# Reworking a minibinder for a lytic transglycosylase domain, round by round

The target is a lytic transglycosylase domain-containing protein from Paenibacillaceae.

Target sequence: MWNSIGKLTSPGGSGAYKNYYKATKDAKANPRNYSVASSAVASALQQKGLPQSWLQPTLELVARESSFNPNAKNPKSTARGLFQFLDGTRKSYGGNSVNWNDPAQQALAGVQYIKDRYGTPEKALAFWDKNKWY

Starting binder, 91 residues: SEELRRAAASIMERLFEEQEERSGGSRSALVEAMLRAVEFERRGEYSEAERVAEEMGRAFGVPIDLAFRAALRMSELSEEEVRAILEEARQ

Folding the sequences together gives this model.
């Protein structure tokens, strides 16, 4: 089904739209939430010294997790926020020293988590695309 | 369902890969912890299942979020299906 991610089209092609369908849909549905999430992730990447090219694939993950809602909550767990972190993950990524109601601080933890567990947001997306679940 | 089974199996495969990379520990120990989490999820004891997932993260280095989601998915499968997923992976 999926070809290798290494078979990318030229920069600026419509491939970005095809790869980031959920982010595109949710940005249209709630432009304010998208604007807040996009700014938070962009700032977090800059602060962490991570490539700005991570912005769009990270936003796609956020869209899939929370539809850009920084107050999203899961009724069957402690998962909350843009990245739907469980309490145990939040403890590992700053715990009480982080304001978990602040989208900017959520994004700082989120991009660090992606780096730590997947290496890149493209690899994280590849895992979730394969599962058709999330 | 088959889709649910495939998703649970895929997450378990990733958990074993993470364990091997980070701890080199026993697959049997991870399986036993996972079975406890699944049982808690089946009883709707989500807080206890999440605590077991946190223990798996500490003991085996696996992503807590994936461990919790694997247990939740398998709690919706039959006991036979869960055993098949976990026993095959234990090999």
């Amino acid at each position: 089904m999926w070809n290798s991610i290494g078979k990318l089209t030229s920069p600026g092609g419509s491939g970005a739209y095809k790869n980031y369908y959920k982010a595109t849909k949710d940005a249209k549905a709630n432009p304010r939430n998208y604007s807040v999430a996009s700014s938070a992730v962009a700032s977090a990447l800059q602060q962490k010294g991570l490539p700005q090219s991570w912005l769009q694939p990270t936003l796609e993950l956020v869209a899939r997790e929370s539809s850009f809602n920084p107050n999203a909550k899961n009724p069957k767990s402690t998962a909350r926020g843009l990245f739907q972190f469980l309490d145990g993950t939040r403890k590992s990524y700053g715990g009480n020293s982080v304001n978990w109601n602040d989208p900017a601080q959520q994004a700082l933890a989120g991009v660090q988590y992606i780096k730590d567990r997947y290496g890149t947001p493209e690899k994280a997306l590849a895992f979730w695309d394969k599962n058709k679940w999330y | 369902s088959e889709e649910l089974r495939r998703a649970a199996a895929s997450i378990m495969e990733r958990l074993f890969e993470e364990q091997e990379e980070r701890s080199g520990g026993s697959r049997s120990a991870l399986v036993e912890a996972m079975l406890r989490a699944v049982e808690f999820e089946r009883r709707g004891e989500y807080s206890e299942a999440e605590r077991v997932a946190e223990e798996m993260g500490r003991a085996f280095g696996v992503p807590i979020d994936l461990a919790f989601r694997a247990a939740l998915r398998m709690s919706e499968l039959s006991e036979e299906e869960v055993r098949a997923i976990l026993e095959e992976a234990r090999q």

Structures and outcomes alike are computed, not measured: the effect of each change is inferred from how a structure prediction model rates the interface.

Round 1. The changes are A7S, in the binder's helix 1, and D65N, in helix 4. Against the starting design, which is the first incumbent (the running best), the pair is a predicted gain and becomes the new incumbent. D65 lies against the target's L86 and hydrogen-bonds to T89. N65 keeps both contacts, and its side chain adds hydrogen bonds to the backbone of Q84 and L86. At position 7, alanine's contact with the target's W133 gives way to serine's hydrogen bonds to N131. The extra hydrogen bonds probably help, but the two changes are not separated.

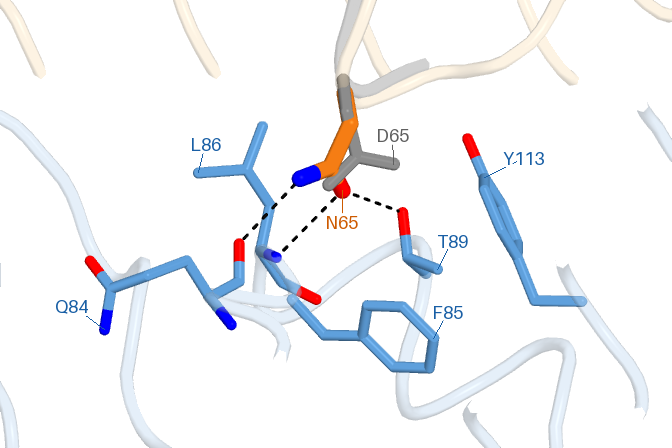
D65N beside the target's Q84, L86 and T89, with the old side chain in gray, the new one in orange and the target's residues in blue. The close-ups each come from a single predicted structure, whose polar contacts are dashed; the text follows the consensus of the predictions, so the two can differ.

Round 2. Three changes arrive together: I11T in helix 1, E50K in helix 3 and N65F in helix 4. The trio falls far behind in the prediction, so the incumbent stays. I11 rests on the target's N131 and W133, E50 hydrogen-bonds to both the side chain and backbone of T78, and N65 holds Q84, L86 and T89. The model gives no trustworthy placement for the variant, so its contacts can't be read. One likely factor is that phenylalanine's side chain cannot form the hydrogen bonds that N65 makes.

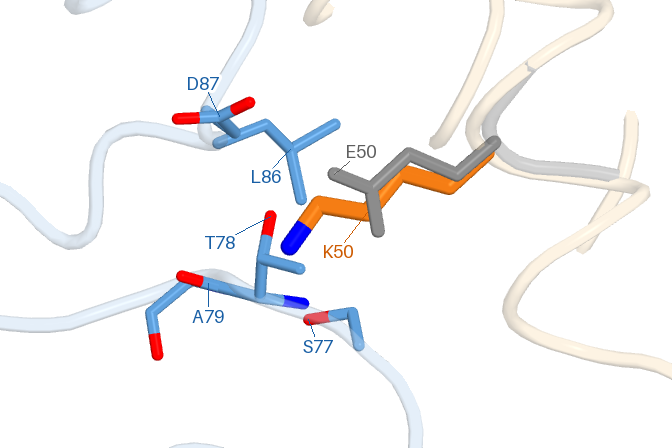
E50K near the target's T78, L86 and D87, with the variant laid onto the earlier design's pose.

Round 3. Next come P63D, in the loop before helix 4, and F68Y, within that helix. Together they make the modelled interaction stronger, and both are carried forward. P63 only rests on the target's R117; D63 also touches Y113 and hydrogen-bonds to it. Y68 keeps the contact F68 had with S77 and L86, while its side chain gains a hydrogen bond to the backbone of K76. Tyrosine is in effect phenylalanine plus a hydroxyl, which plausibly explains how it adds a polar contact without losing the greasy one.

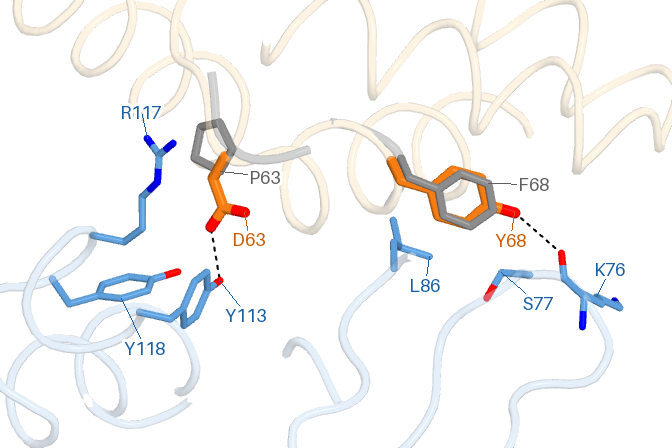
P63D and F68Y beside the target's K76, S77, L86, Y113 and R117.

Round 4. D63W and A70H are tried on the new incumbent. By the model, this version is far less likely to bind, and it is dropped. D63 hydrogen-bonds to the target's Y113 and lies along R117, while A70, in helix 4, only grazes W133. No reliable pose emerges for the variant. Tryptophan is much larger than aspartate, so crowding at position 63 is a reasonable suspicion, though A70H could also contribute.

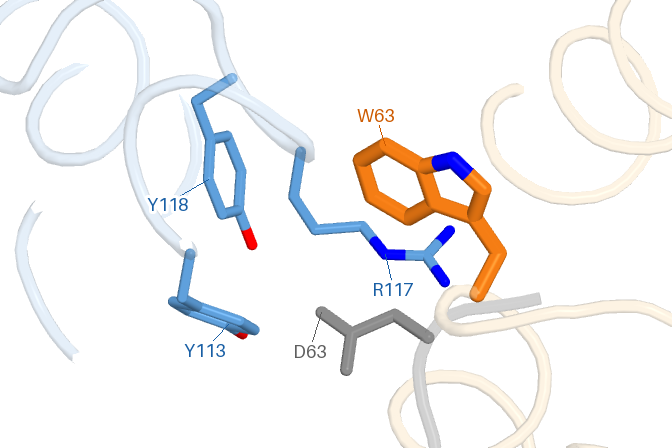
D63W near the target's Y113, R117 and Y118, with the variant laid onto the earlier design's pose.

Round 5. The changes are S7A and Y68F. The pair comes out behind in the prediction, by a plain margin, and the incumbent stands. A7 just touches the target's N131, where S7 had hydrogen-bonded to its backbone. F68 still rests on S77 and L86 but no longer reaches the backbone of K76 with a hydrogen bond. R73 gains a hydrogen bond to the backbone of W133, evidently not enough to compensate. Each change removes a hydroxyl, and that shared loss of polarity probably matters.

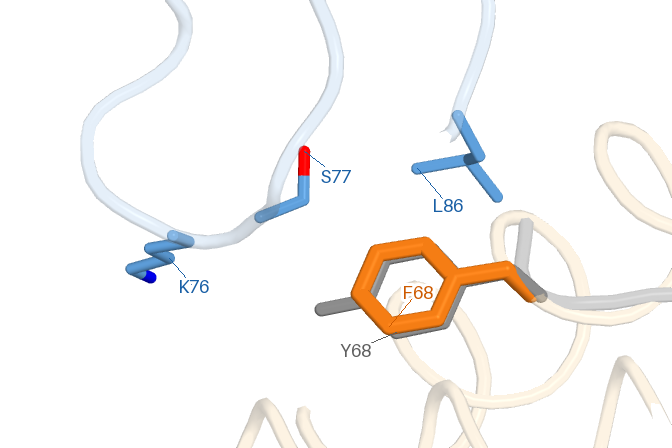
Y68F beside the target's K76, S77 and L86.

Round 6. G61L, in a loop, is paired with N65Q. The prediction barely moves, and the incumbent is kept. Position 61 hydrogen-bonds to the target's R117 through the binder's own backbone, and that contact survives the new side chain. Q65 retains every hydrogen bond of N65 and spreads over F85, L86, T89 and Y113, while I11 loses its contact with W133. Glutamine carries the same amide group as asparagine, which may be why the swap is tolerated.

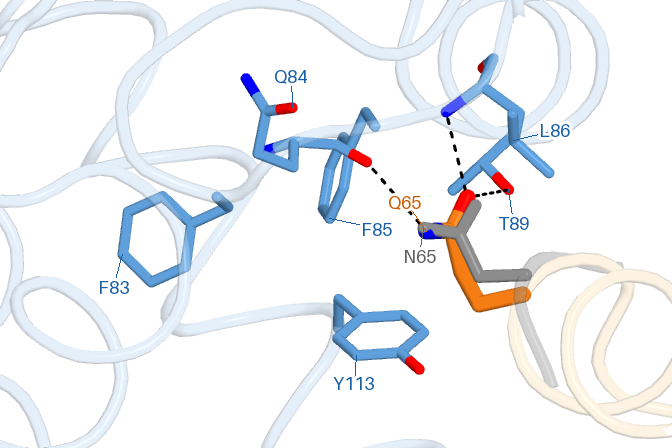
N65Q beside the target's Q84, F85, L86, T89 and Y113.

Round 7. N65D and R73L, both in helix 4, are tested together. This is a large predicted loss, and neither is kept. D65 still touches the target's L86 and hydrogen-bonds to T89, but the hydrogen bonds to the backbone of Q84 and L86 disappear. R73 had lain against W133; L73 finds no lasting contact, and I11 and R69 lose their hold on W133 too. Leucine is shorter than arginine, so lost reach toward W133 may be part of the problem, alongside the loss at position 65.

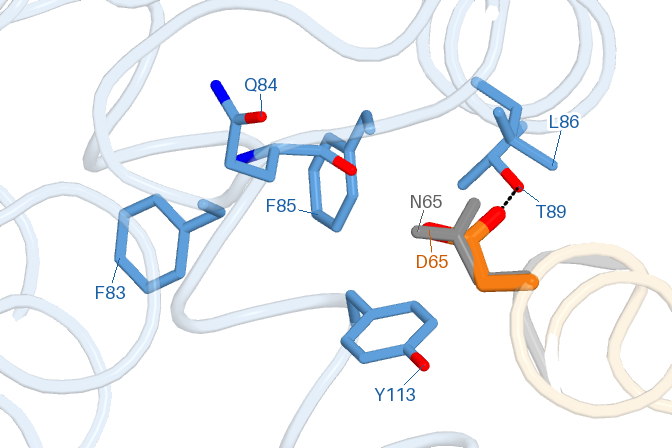
N65D beside the target's Q84, L86 and T89.

Round 8. The changes are I11L, in helix 1, and E54T, in helix 3. The modelled interaction is essentially unchanged, so the incumbent remains. L11 shifts from the target's W133 to F127 and N131, one greasy side chain standing in for another. E54 forms a salt bridge with K91 and hydrogen-bonds to the backbone of G88, yet sits near the like-charged D87; T54 merely brushes G88. Losing an attraction and a repulsion together may roughly balance.

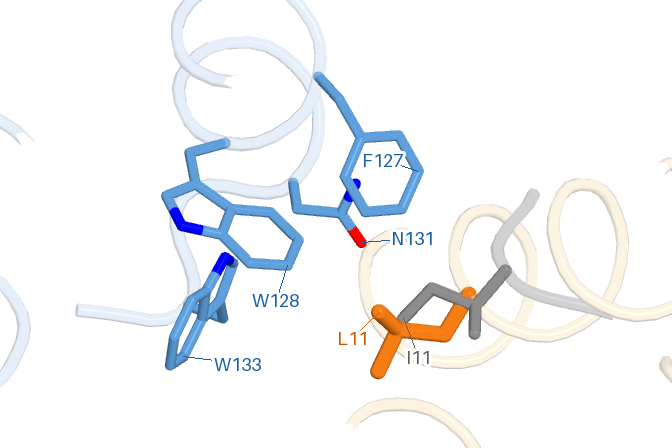
I11L near the target's F127, N131 and W133.

Round 9. E18M in helix 1, V62I in a loop and Y68R in helix 4 are combined. The result is far behind in the prediction and is discarded. E18 forms a salt bridge with the target's R117, V62 lightly touches that same residue, and Y68 spans K76, S77 and L86. The model is unsure where the variant sits. Methionine has no charge with which to pair with R117, a likely contributor, though three changes at once prevent a firm assignment.

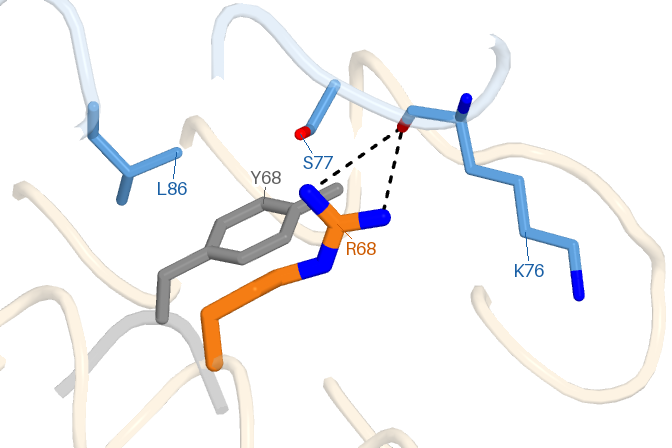
Y68R near the target's K76, S77 and L86.

Round 10. R27K in helix 2, D63S in the loop and A84R in helix 5 are introduced. The trio is more likely to bind, by the model, and becomes the incumbent. S63 keeps the hydrogen bond to the target's Y113 and the contact with R117, though it no longer lies against Y113. Positions 27 and 84 have no lasting target contact before or after. E3 also loses K132, and S7 its hydrogen bond to N131. The contacts therefore don't explain the gain.

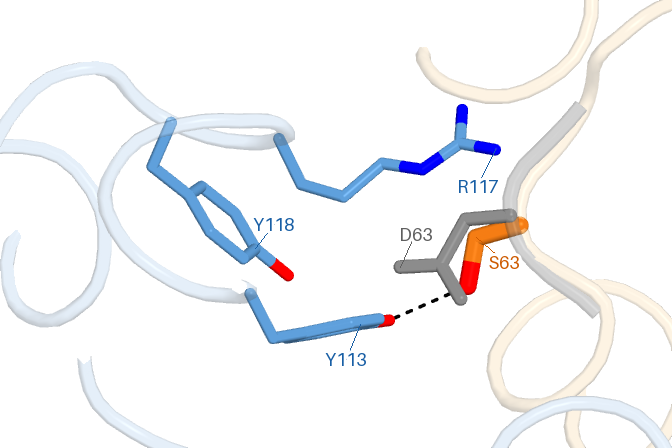
D63S beside the target's Y113 and R117.

Round 11. E50L, S63Q and N65L are tried together. The prediction drops a long way, and the incumbent holds. E50 and N65 hydrogen-bond to the target's T78, Q84, L86 and T89, while S63 does so to Y113. No dependable pose is available for the replacements. Leucine's side chain cannot hydrogen-bond, so putting it at both 50 and 65 probably costs a good deal; the share due to S63Q is unknown.

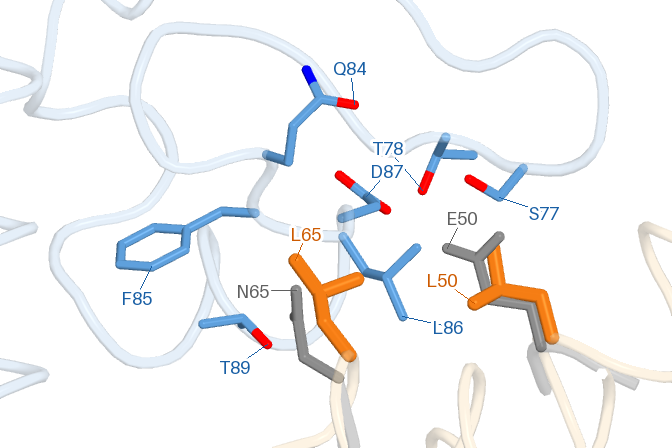
E50L and N65L near the target's T78, Q84, L86 and T89, with the variant laid onto the earlier design's pose.

Round 12. The changes are S7Y and R22D, in helix 1, with E50H in helix 3. The modelled interaction becomes far weaker, and all three are set aside. S7 now only skims the target's N131 and W133. R22 lies along R117 despite their like charges, and its side chain hydrogen-bonds to the backbone of D116; E50 holds T78. The new placement is too uncertain to read. Aspartate is much shorter than arginine and may fail to reach D116's backbone.

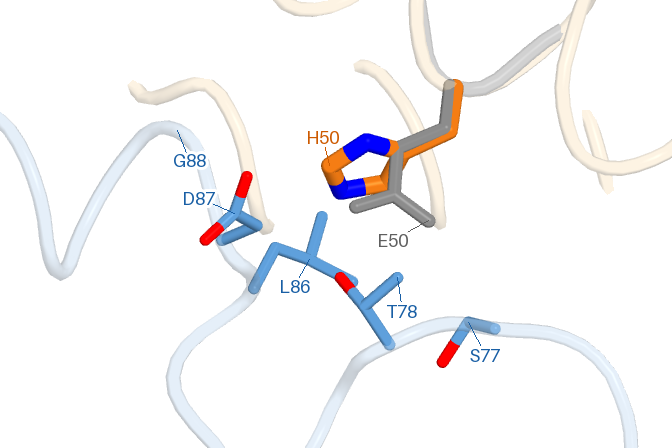
E50H near the target's T78, L86 and G88, with the variant laid onto the earlier design's pose.

Round 13. R22Q, E50P and G61F come next. They bring another large predicted loss, and the incumbent is unchanged. The contacts at stake are R22 with the target's D116 and R117, E50 with T78 and L86, and the backbone hydrogen bond from G61 to R117. Again no pose can be relied on. Proline fits poorly inside a helix and has no polar side chain to replace glutamate's, so E50P is a plausible source of trouble, but not an isolated one.

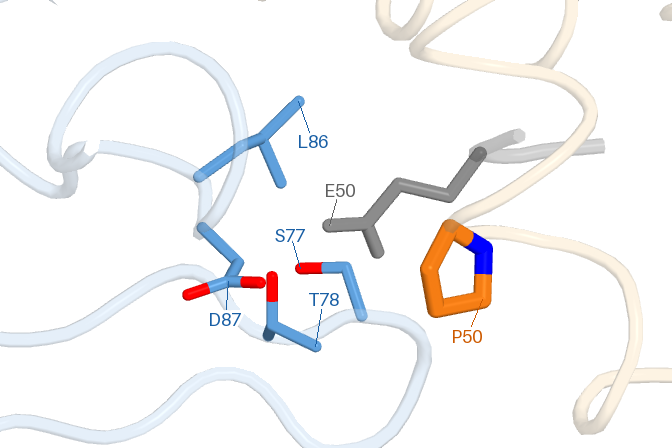
E50P near the target's T78 and L86, with the variant laid onto the earlier design's pose.

Round 14. S7G and E18P, in helix 1, join S63A in the loop. By the model, the combination is much less likely to bind, and it is rejected. P18 has no steady contact where E18 had its salt bridge with the target's R117, and R22, one turn along, loses its contacts with D116 and R117. A63 still touches R117 but not Y113 by hydrogen bond; G7 just grazes N131. Proline tends to disrupt helices, which would fit the losses along helix 1.

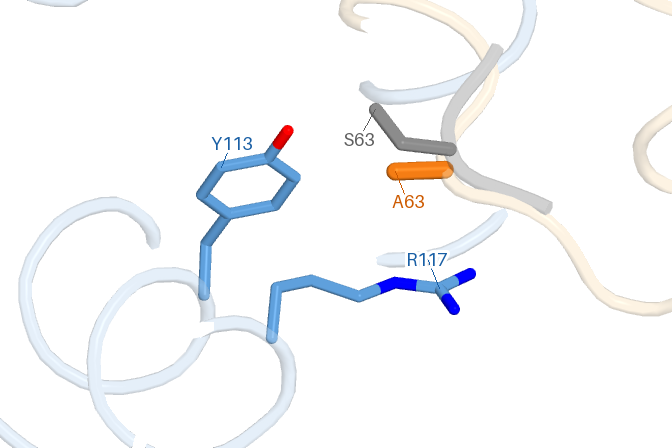
S63A beside the target's Y113 and R117.

Round 15. Helix 4 receives L66F, R69Y and L72V. The trio comes out far behind in the prediction, leaving the incumbent in place. L66 makes light contact with the target's Y118 and F127, R69 forms a salt bridge with E65 and lies against W128, and L72 has no steady contact. The variant's pose is not trustworthy. Tyrosine lacks arginine's positive charge and cannot replace the salt bridge to E65, a probable part of the loss.

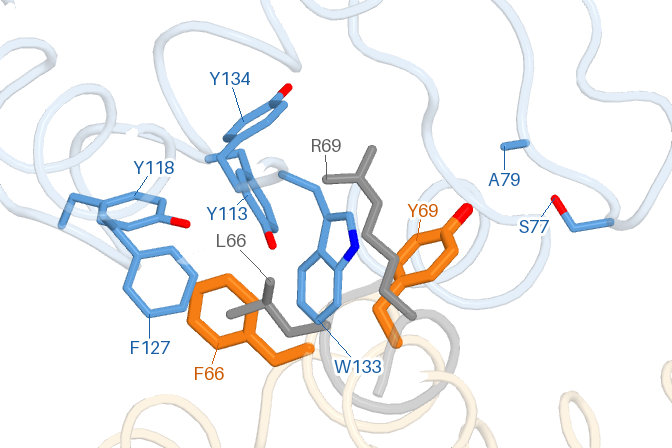
L66F and R69Y near the target's Y118, F127 and W133.

Round 16. S63D returns aspartate to the loop, alongside S75A in helix 4. The prediction falls sharply, and serine stays at both positions. D63 keeps the hydrogen bond to the target's Y113 and the contact with R117, and even touches Y113 more broadly. Position 75 has no steady target contact either way. Nothing in these contacts accounts for so large a drop.

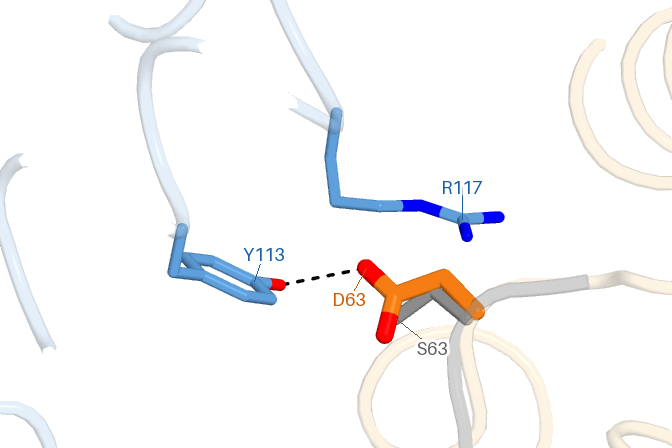
S63D beside the target's Y113 and R117.

Round 17. I64Q, N65F and R69H, all in helix 4, are the changes. They amount to a large predicted loss, and the incumbent survives. I64 rests on the target's G88, N65 hydrogen-bonds to Q84, L86 and T89, and R69 pairs with E65. The model does not place the variant with confidence. As before, phenylalanine cannot supply asparagine's hydrogen bonds, which is likely to hurt, but the other two changes may matter as well.

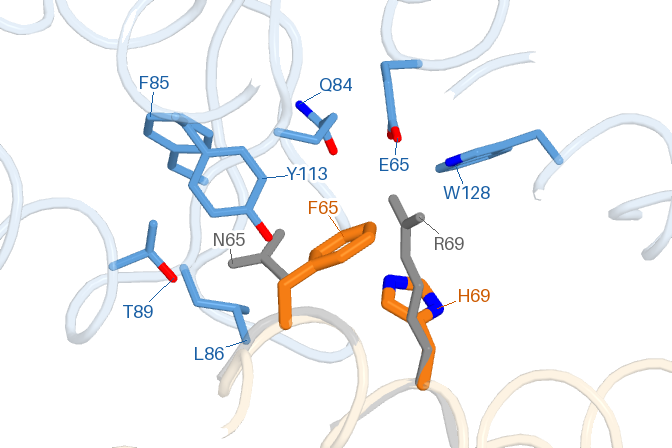
N65F and R69H near the target's E65, Q84, L86, T89 and W128, with the variant laid onto the earlier design's pose.

The best design overall is therefore the incumbent from round 10, with a large predicted gain over the start. It carries A7S, R27K, P63S, D65N, F68Y and A84R.

Final binder: SEELRRSAASIMERLFEEQEERSGGSKSALVEAMLRAVEFERRGEYSEAERVAEEMGRAFGVSINLAYRAALRMSELSEEEVRRILEEARQ

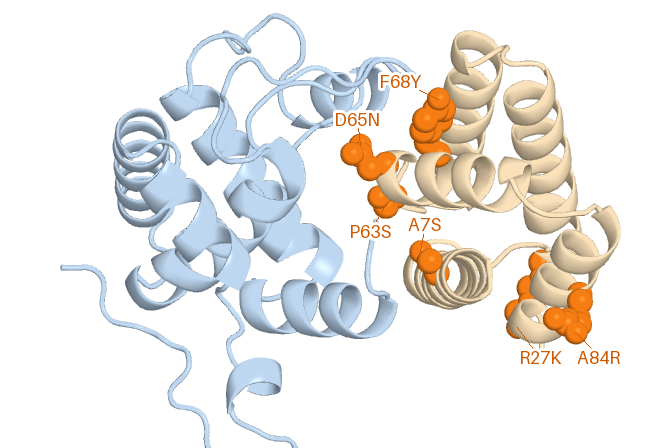
The whole final complex, with the target in pale blue, the binder in pale orange and the side chains that differ from the start as orange spheres.

What this target wants from a binder, as far as the predictions go, is a polar grip around its loops, framed by charge pairs and a few greasy contacts. Position 65 favors an amide: asparagine serves well and glutamine about equally, whereas aspartate, phenylalanine and leucine all appear in losing combinations. Position 68 favors tyrosine, which joins greasy contact to a hydrogen bond with K76's backbone. Position 50 favors glutamate, facing T78; lysine, leucine, histidine and proline each featured in large losses, though never alone. Position 63 favors a small polar residue, with serine ahead, for reasons the contacts leave open.

Facing R117 and D116, the predictions favor keeping E18 and R22; facing E65 and W133, keeping R69 and R73. Position 11 needs a greasy side chain, isoleucine or leucine, while position 54 looks tolerant. What to avoid is proline within the contacting helices, bulk at position 63, and greasy replacements for hydrogen-bonding side chains. Most of these warnings come from combined changes, so they are best held as expectations to be tested one change at a time.